# Redesigning a minibinder against a LysR family transcriptional regulator

The target was a LysR family transcriptional regulator.

Target sequence: MNQSADLHNEALLSAYNAAFSDLGLRFRWTQDTLDFFDGVSNEPARITAYIERFHSHLLSAYDAAFLVQLIFDRKNQLYREPMAR

Starting binder sequence: SEEEEEVEEALEVARRIARMLMRRMSRRRARRGGRKARRRLRRYLRRHGLGTPEVEEEIEEMEAAEEAQ

A model of the two together, with the target as the first chain:
């Protein structure tokens, strides 16, 4: 069983979920979320697609690019690179 | 109602965004020297639809908290 990809995904999910909480967003990402958007490798595009599909009501209040950039910037501030070894 | 809950969610998100941006600005500049920066922040927020009374109230609360330090 290859566990290296699992560690990366866990760190990524943790950072995203913390960013969502900091911004008051009612989003919770899991591995299923990552799998659903596996064909979208560009992270800002993935966030956009997620909001458009599951939380589109927010786009009547916010420009998507604005909200997505805030999420992505905050996620990158919180992300810790997992130790491979 | 669902419509009221969606509005409340959007307003809370707006307050959190303003708070986060305000804290980033404060970390970069001295409190008193930040009046120009706060004017720019308010303008930026208005451009993105965040010039609401709820957001202005959050900014004012953070200003008061900073002055209490």
């Amino acid at each position: 069983m290859n566990q290296s990809a699992d560690l990366h995904n866990e760190a990524l999910l943790s950072a995203y979920n913390a960013a969502f909480s900091d911004l008051g967003l009612r989003f919770r990402w899991t591995q299923d979320t990552l799998d659903f958007f596996d064909g979208v490798s560009n992270e800002p595009a993935r966030i956009t697609a997620y909001i458009e599909r599951f939380h589109s009501h927010l786009l009547s209040a916010y420009d998507a690019a604005f909200l997505v950039q805030l999420i992505f910037d905050r996620k990158n501030q919180l992300y810790r690179e997992p130790m491979a070894r | 109602s669902e419509e009221e809950e969606e509005v409340e969610e959007a307003l809370e998100v707006a307050r959190r965004i303003a708070r986060m941006l305000m804290r980033r600005m404060s970390r970069r500049r001295a409190r008193r020297g930040g009046r120009k920066a706060r004017r720019r922040l308010r303008r930026y927020l208005r451009r993105h639809g965040l010039g609401t009374p709820e957001v202005e109230e959050e900014i004012e609360e953070m200003e008061a908290a900073e002055e209490a330090q």

All structures and binding outcomes here were predicted by computer, not measured.

## Candidate 1

Against the starting design, the Glu6Leu/Glu9Tyr/Ile17Met variant lost on predicted affinity. All three substitutions lay in the binder's first helix, and two removed negative charge. Neither design could be placed reliably on the target, so no contacts explained the loss.

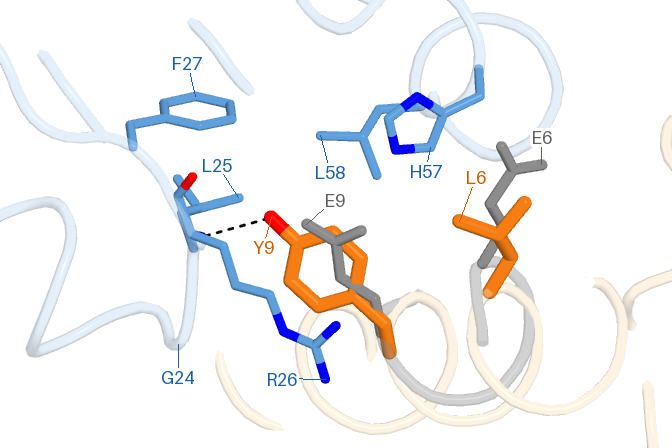
Glu9Tyr and Glu6Leu near target Arg26, Phe27 and His57, with old side chains gray, new ones orange and target residues blue. Dashes in these pictures mark polar contacts in a single prediction; the text follows the consensus of the predictions, so the two can differ.

## Candidate 2

Arg24Gln/His48Gln was a predicted regression from the starting design. It put a neutral amide in each of the first two helices, but the binding mode remained uncertain, as did the cause of the decline.

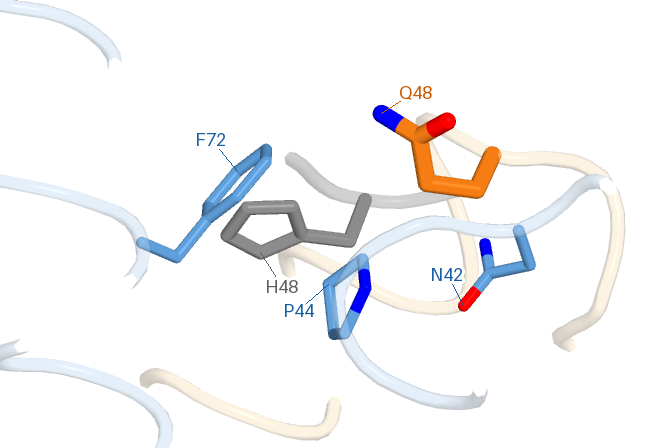
His48Gln near target Asn42, Pro44 and Phe72, with the old binder superposed on the new pose.

## Candidate 3

With Glu9Tyr/Arg24Ser, predicted affinity stayed about where it was. Removing two opposite charges from helix 1 produced no well-defined complex, and the starting design remained the current lead.

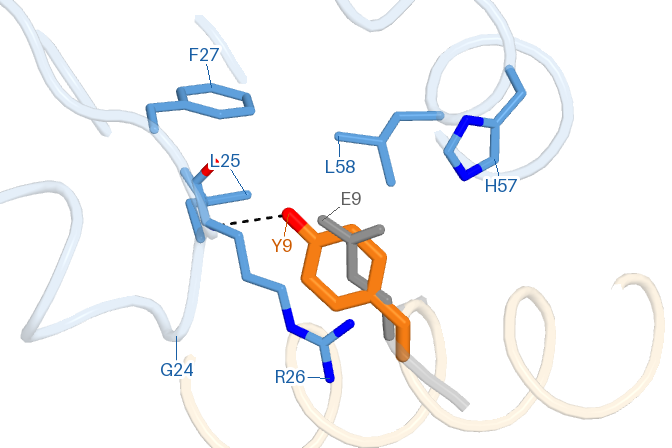
Glu9Tyr beside target Gly24 through Phe27, His57 and Leu58.

## Candidate 4

Against the current lead, Glu6Gln/Ala37Val won on predicted affinity by a wide margin. A credible complex emerged, with binder Gln6 in helix 1 against target His57 and binder Val37 in helix 2 against target Phe66. Valine offered the aromatic ring more nonpolar surface than alanine, while glutamine kept glutamate's reach without its charge. Either could have driven the gain, and both were carried forward.

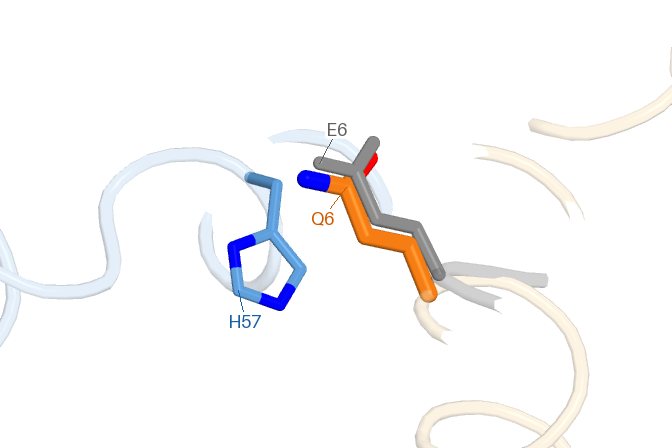
Glu6Gln beside target His57.

## Candidate 5

Arg19Gln/Met25Leu/Ile59Leu was a step back from the current lead in modelled binding. These positions, in helix 1, the following loop and helix 3, had no consistent hold on the target before or after. Elsewhere, binder Val13, Met20 and Val37 reached target Gly24, Asp22 and Tyr62, respectively, while binder Ile17 left target Phe66. Losing that hydrophobic contact may have mattered, but the explanation was not clear-cut.

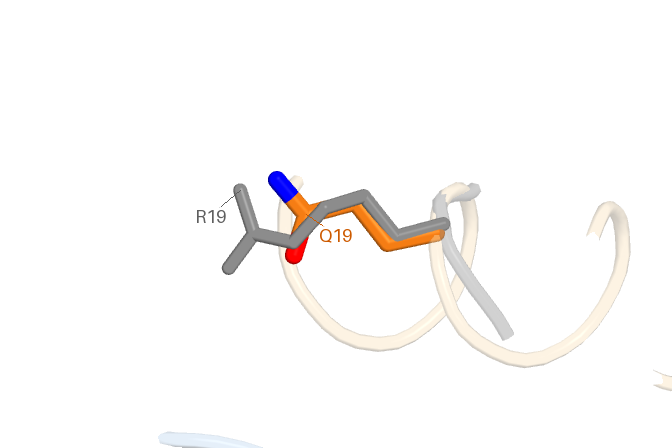
Arg19Gln, with no target residue near enough to draw.

## Candidate 6

With Arg40Phe/Ile59Leu, predicted affinity rose. In helix 2, binder Arg40 had rested against target Tyr62 and Asp63; phenylalanine kept both and reached Phe66, a plausible fit for an aromatic patch. Binder Lys36 also met target Phe66, and binder Arg43 formed a salt bridge with target Asp63.

Binder position 59 stayed off the interface, making position 40 the likelier contributor, although it was not tested alone. This variant became the current lead.

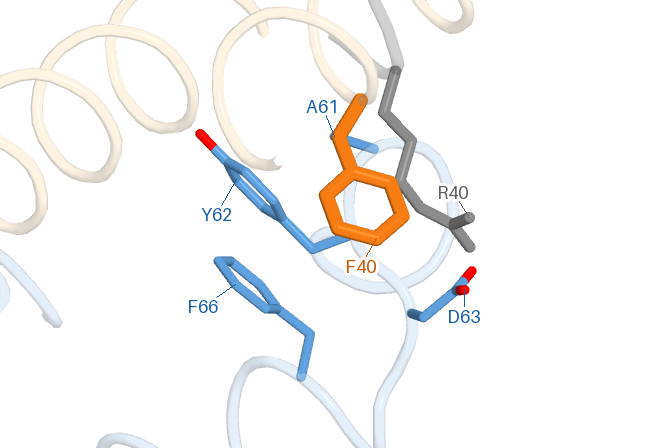
Arg40Phe beside target Ala61, Tyr62, Asp63 and Phe66.

## Candidate 7

Against the current lead, Ile17Val/Val37Phe lost heavily on predicted affinity. Binder Ile17 had lain against target Leu70, and binder Val37 against target Tyr62 and Phe66; the variant had no dependable placement. Both replacements were hydrophobic, which suggested a problem of shape: perhaps a gap at position 17, crowding at 37, or both.

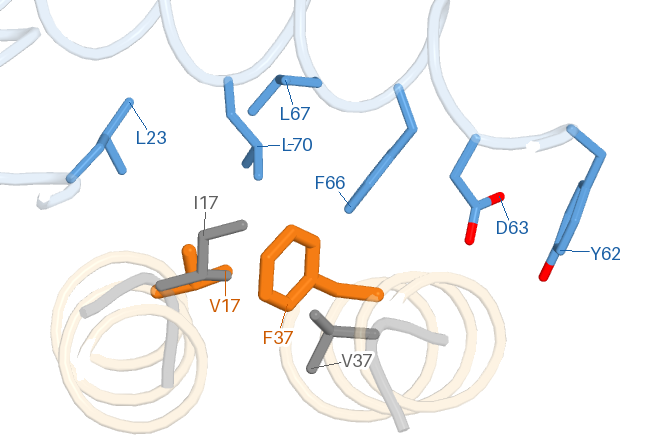
Ile17Val and Val37Phe among target Leu23, Tyr62, Phe66 and Leu70.

## Candidate 8

Arg16Tyr/Gly33Thr was a large predicted regression from the current lead. In helix 1, binder Arg16 had hydrogen-bonded to the backbone of target Ser21 and lain along Leu23 and Gly24. In helix 2, binder Gly33 had only grazed target Phe66. No convincing complex remained, possibly because a rigid ring could not mimic arginine's flexible reach, though the threonine may also have contributed.

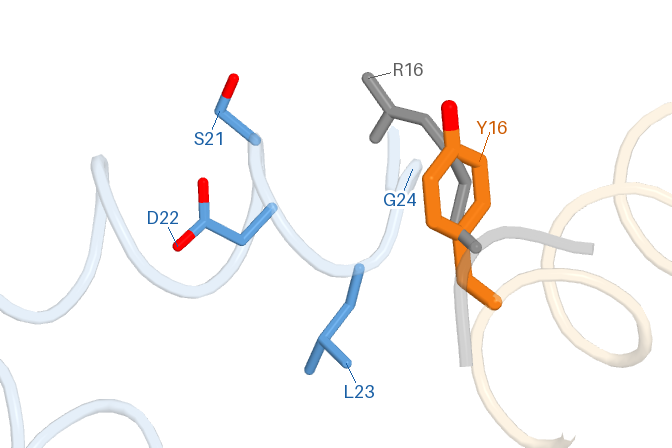
Arg16Tyr beside target Ser21 through Gly24.

## Candidate 9

With Arg23Glu/Phe40Arg/His48Glu, predicted affinity fell sharply. The binder gave up the ring that had met target Tyr62, Asp63 and Phe66, and its placement became uncertain. Binder Arg23 and His48 had made no lasting target contacts. Since an earlier lead had docked with Arg40, the added glutamates probably played a part, perhaps through overall charge or helix stability.

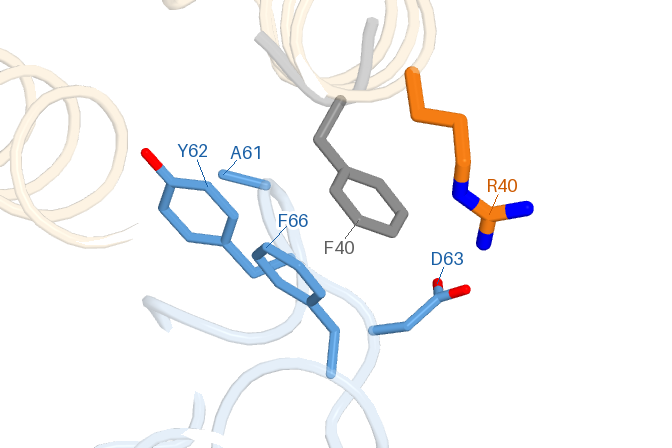
Phe40Arg near target Tyr62, Asp63 and Phe66, with the variant superposed on the earlier design's pose.

## Candidate 10

Against the current lead, Lys36Glu/Tyr44Trp lost badly on computed affinity. Both sites were in helix 2, where Lys36 had touched target Phe66 and Tyr44 had covered target Ser60 and Ala61. The charge reversal might have repelled target Asp63, or the larger indole might have fitted poorly, but there was no trustworthy pose to check.

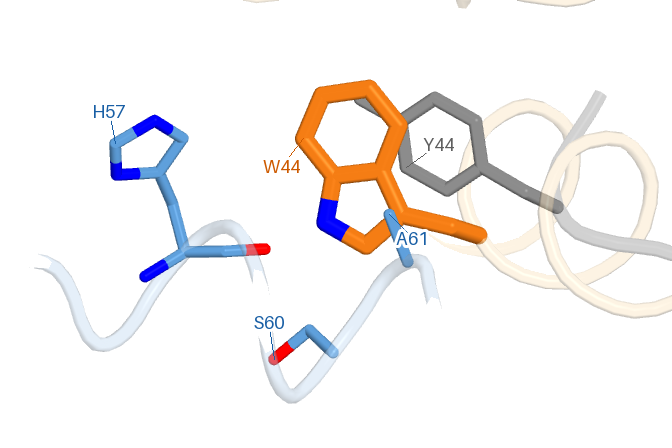
Tyr44Trp near target His57, Ser60 and Ala61.

## Candidate 11

Glu12Ile/Arg16Glu was a major setback in predicted binding. In helix 1, Glu12 had merely brushed target Gly24, whereas Arg16 had bonded to the backbone of target Ser21. A glutamate carboxylate cannot donate that hydrogen bond, which may be partly why the variant lacked a clear binding mode.

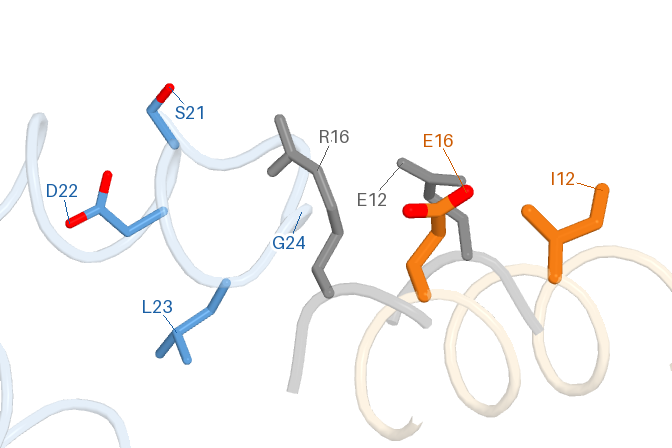
Arg16Glu and Glu12Ile beside target Ser21 through Gly24.

## Candidate 12

With Arg24Gln/Val37Ile, predicted affinity dropped steeply. Binder Arg24 had sat against the similarly charged target Arg74; glutamine removed that pairing and only skimmed target Arg74 and Gln77. At binder position 37, isoleucine kept target Phe66 but lost Tyr62, which binder Leu41 now touched. Relieving repulsion would normally help, so suspicion fell on isoleucine's extra carbon in a site apparently sized for valine.

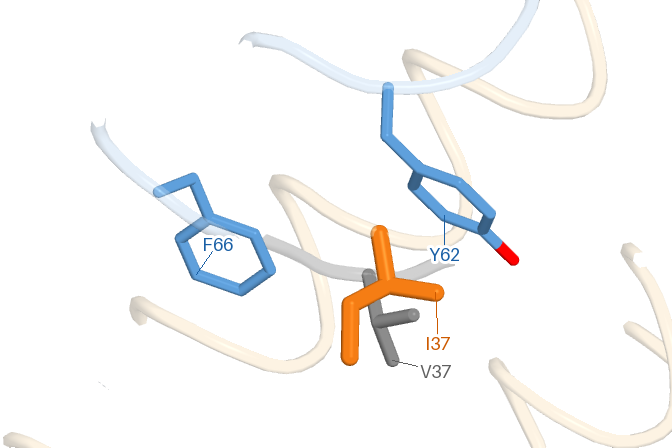
Val37Ile beside target Tyr62 and Phe66.

## Candidate 13

Against the current lead, Arg19Ala/Met20Ile/Phe40Arg lost on predicted affinity. In helix 1, position 19 remained off the interface, while position 20 traded target Arg74 for Leu23. Binder Arg40 kept target Tyr62 and Asp63 but missed Phe66, and the contacts of binder Lys36 and Arg43 with Phe66 and Asp63 disappeared.

Binder Glu8 gained a salt bridge to target Arg26, binder Glu9 bonded to that residue's backbone, and binder Ile17 reached target Tyr62. These gains apparently did not compensate.

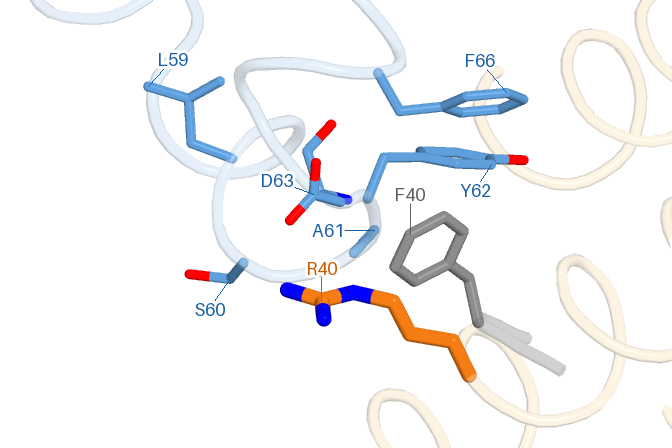
Phe40Arg beside target Leu59 through Asp63 and Phe66.

## Candidate 14

Arg16Tyr/Phe40Arg was a severe predicted regression from the current lead. Binder Tyr16 lay against target Asp22 and Leu23 without arginine's bond to Ser21, and binder Arg40 replaced the ring's packing with a salt bridge to target Asp63.

The binder shifted: its Glu9 engaged target Leu25 and Arg26 and its Ile17 met target Tyr62, but its Lys36 and Val37 left target Phe66. Every variant replacing binder Arg16 had fared much worse, implicating that side chain without isolating it.

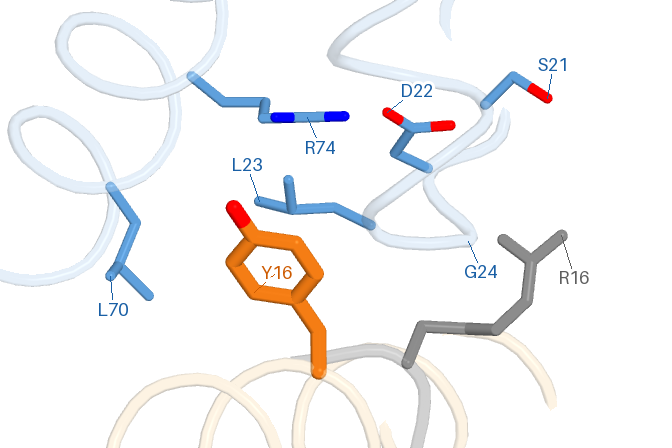
Arg16Tyr near target Ser21 through Gly24, Leu70 and Arg74.

## Candidate 15

With Arg24Gln/Gly34Met/Phe40Arg, predicted affinity increased. Binder Gln24 removed the like-charge pairing with target Arg74 and lightly touched target Gln77. Position 34 in helix 2 made no persistent contact as either residue. Binder Arg40 gave up target Phe66 but hydrogen-bonded to the backbone of target Leu59 while lying along Ala61, Tyr62 and Asp63.

Binder Ile17 gained target Tyr62, while binder Arg16, Lys36 and Arg43 lost target Gly24, Phe66 and Asp63, respectively. Charge relief and the new backbone bond may have outweighed those losses. Both Gln24 and Arg40 had appeared in losing binders, however, so any benefit seemed to depend on context. All three substitutions entered the current lead.

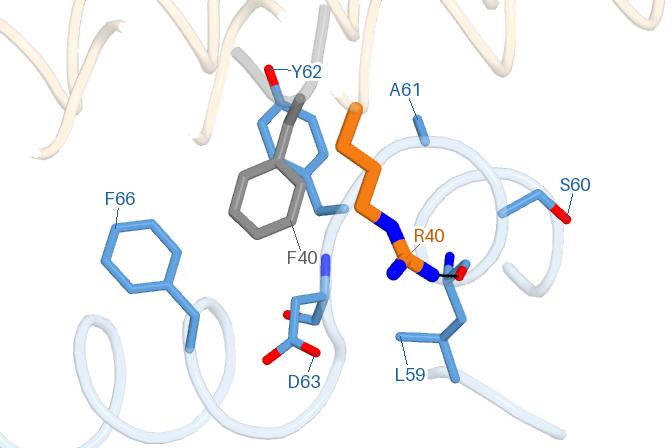
Phe40Arg alongside target Leu59 through Asp63 and Phe66.

## Candidate 16

Against the current lead, Ala10Leu/Gly33Ile won on predicted affinity. In helix 1, Leu10 kept alanine's backbone hydrogen bond to target Tyr62 and added packing against His57, Ala61 and Tyr62. In helix 2, Ile33 reached target Phe66, where glycine had made no stable contact. Binder Arg40 also gained a bond to the backbone of target Ser60. The larger aliphatic side chains probably filled unused space beside the target's rings, and both were kept.

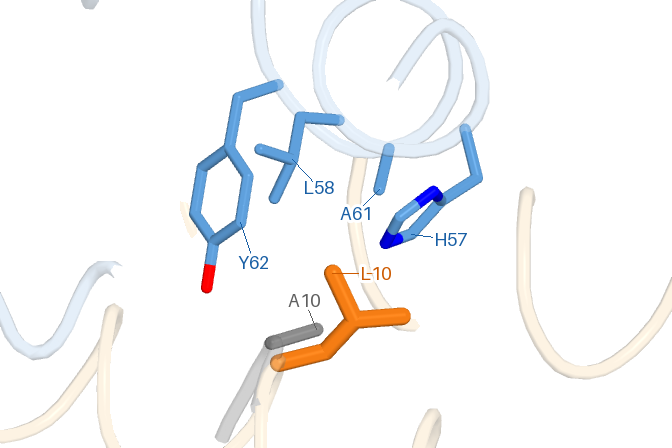
Ala10Leu among target His57, Leu58, Ala61 and Tyr62.

## The final design

Candidate 16 was the best overall, with predicted binding far better than the start. It carried Glu6Gln/Ala10Leu/Arg24Gln/Gly33Ile/Gly34Met/Ala37Val/Ile59Leu, with position 40 back at its original arginine.

Final binder sequence: SEEEEQVEELLEVARRIARMLMRQMSRRRARRIMRKVRRRLRRYLRRHGLGTPEVEEELEEMEAAEEAQ

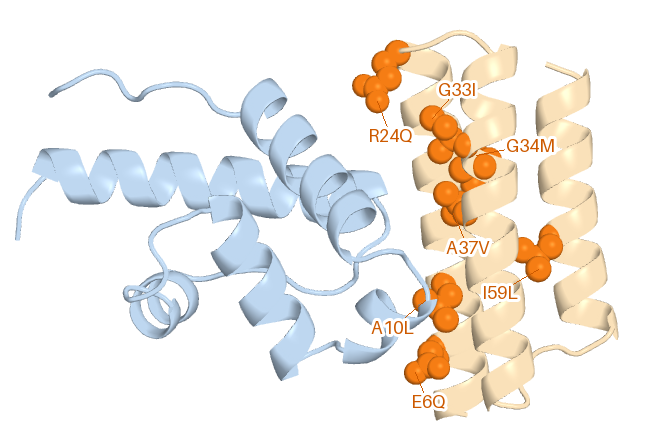
The whole final complex, with the target pale blue, the binder pale orange and side chains that differ from the start as orange spheres.

## What this target wanted from a binder

The predictions favored closely fitted aliphatic side chains around target Tyr62 and Phe66, supplied by binder Leu10, Val13, Ile17, Ile33 and Val37. They also favored long hydrogen-bond donors: binder Arg16 for the backbone of target Ser21 and Asp22, and, in the final context, binder Arg40 for the backbone of target Leu59 and Ser60 and a salt bridge to Asp63.

Around these, the binder's polar Gln6 and Glu9 met target His57, its Met20 lay against target Leu23 and Arg74, and its Tyr44 covered target Ser60 and Ala61. Neutral Gln24 spared the binder a like charge beside target Arg74.

Because substitutions always came in groups, the warnings were inferences too. The predictions argued against replacing binder Arg16, shortening Ile17, enlarging Val37 or Tyr44, and adding glutamates at binder positions 23, 36 or 48.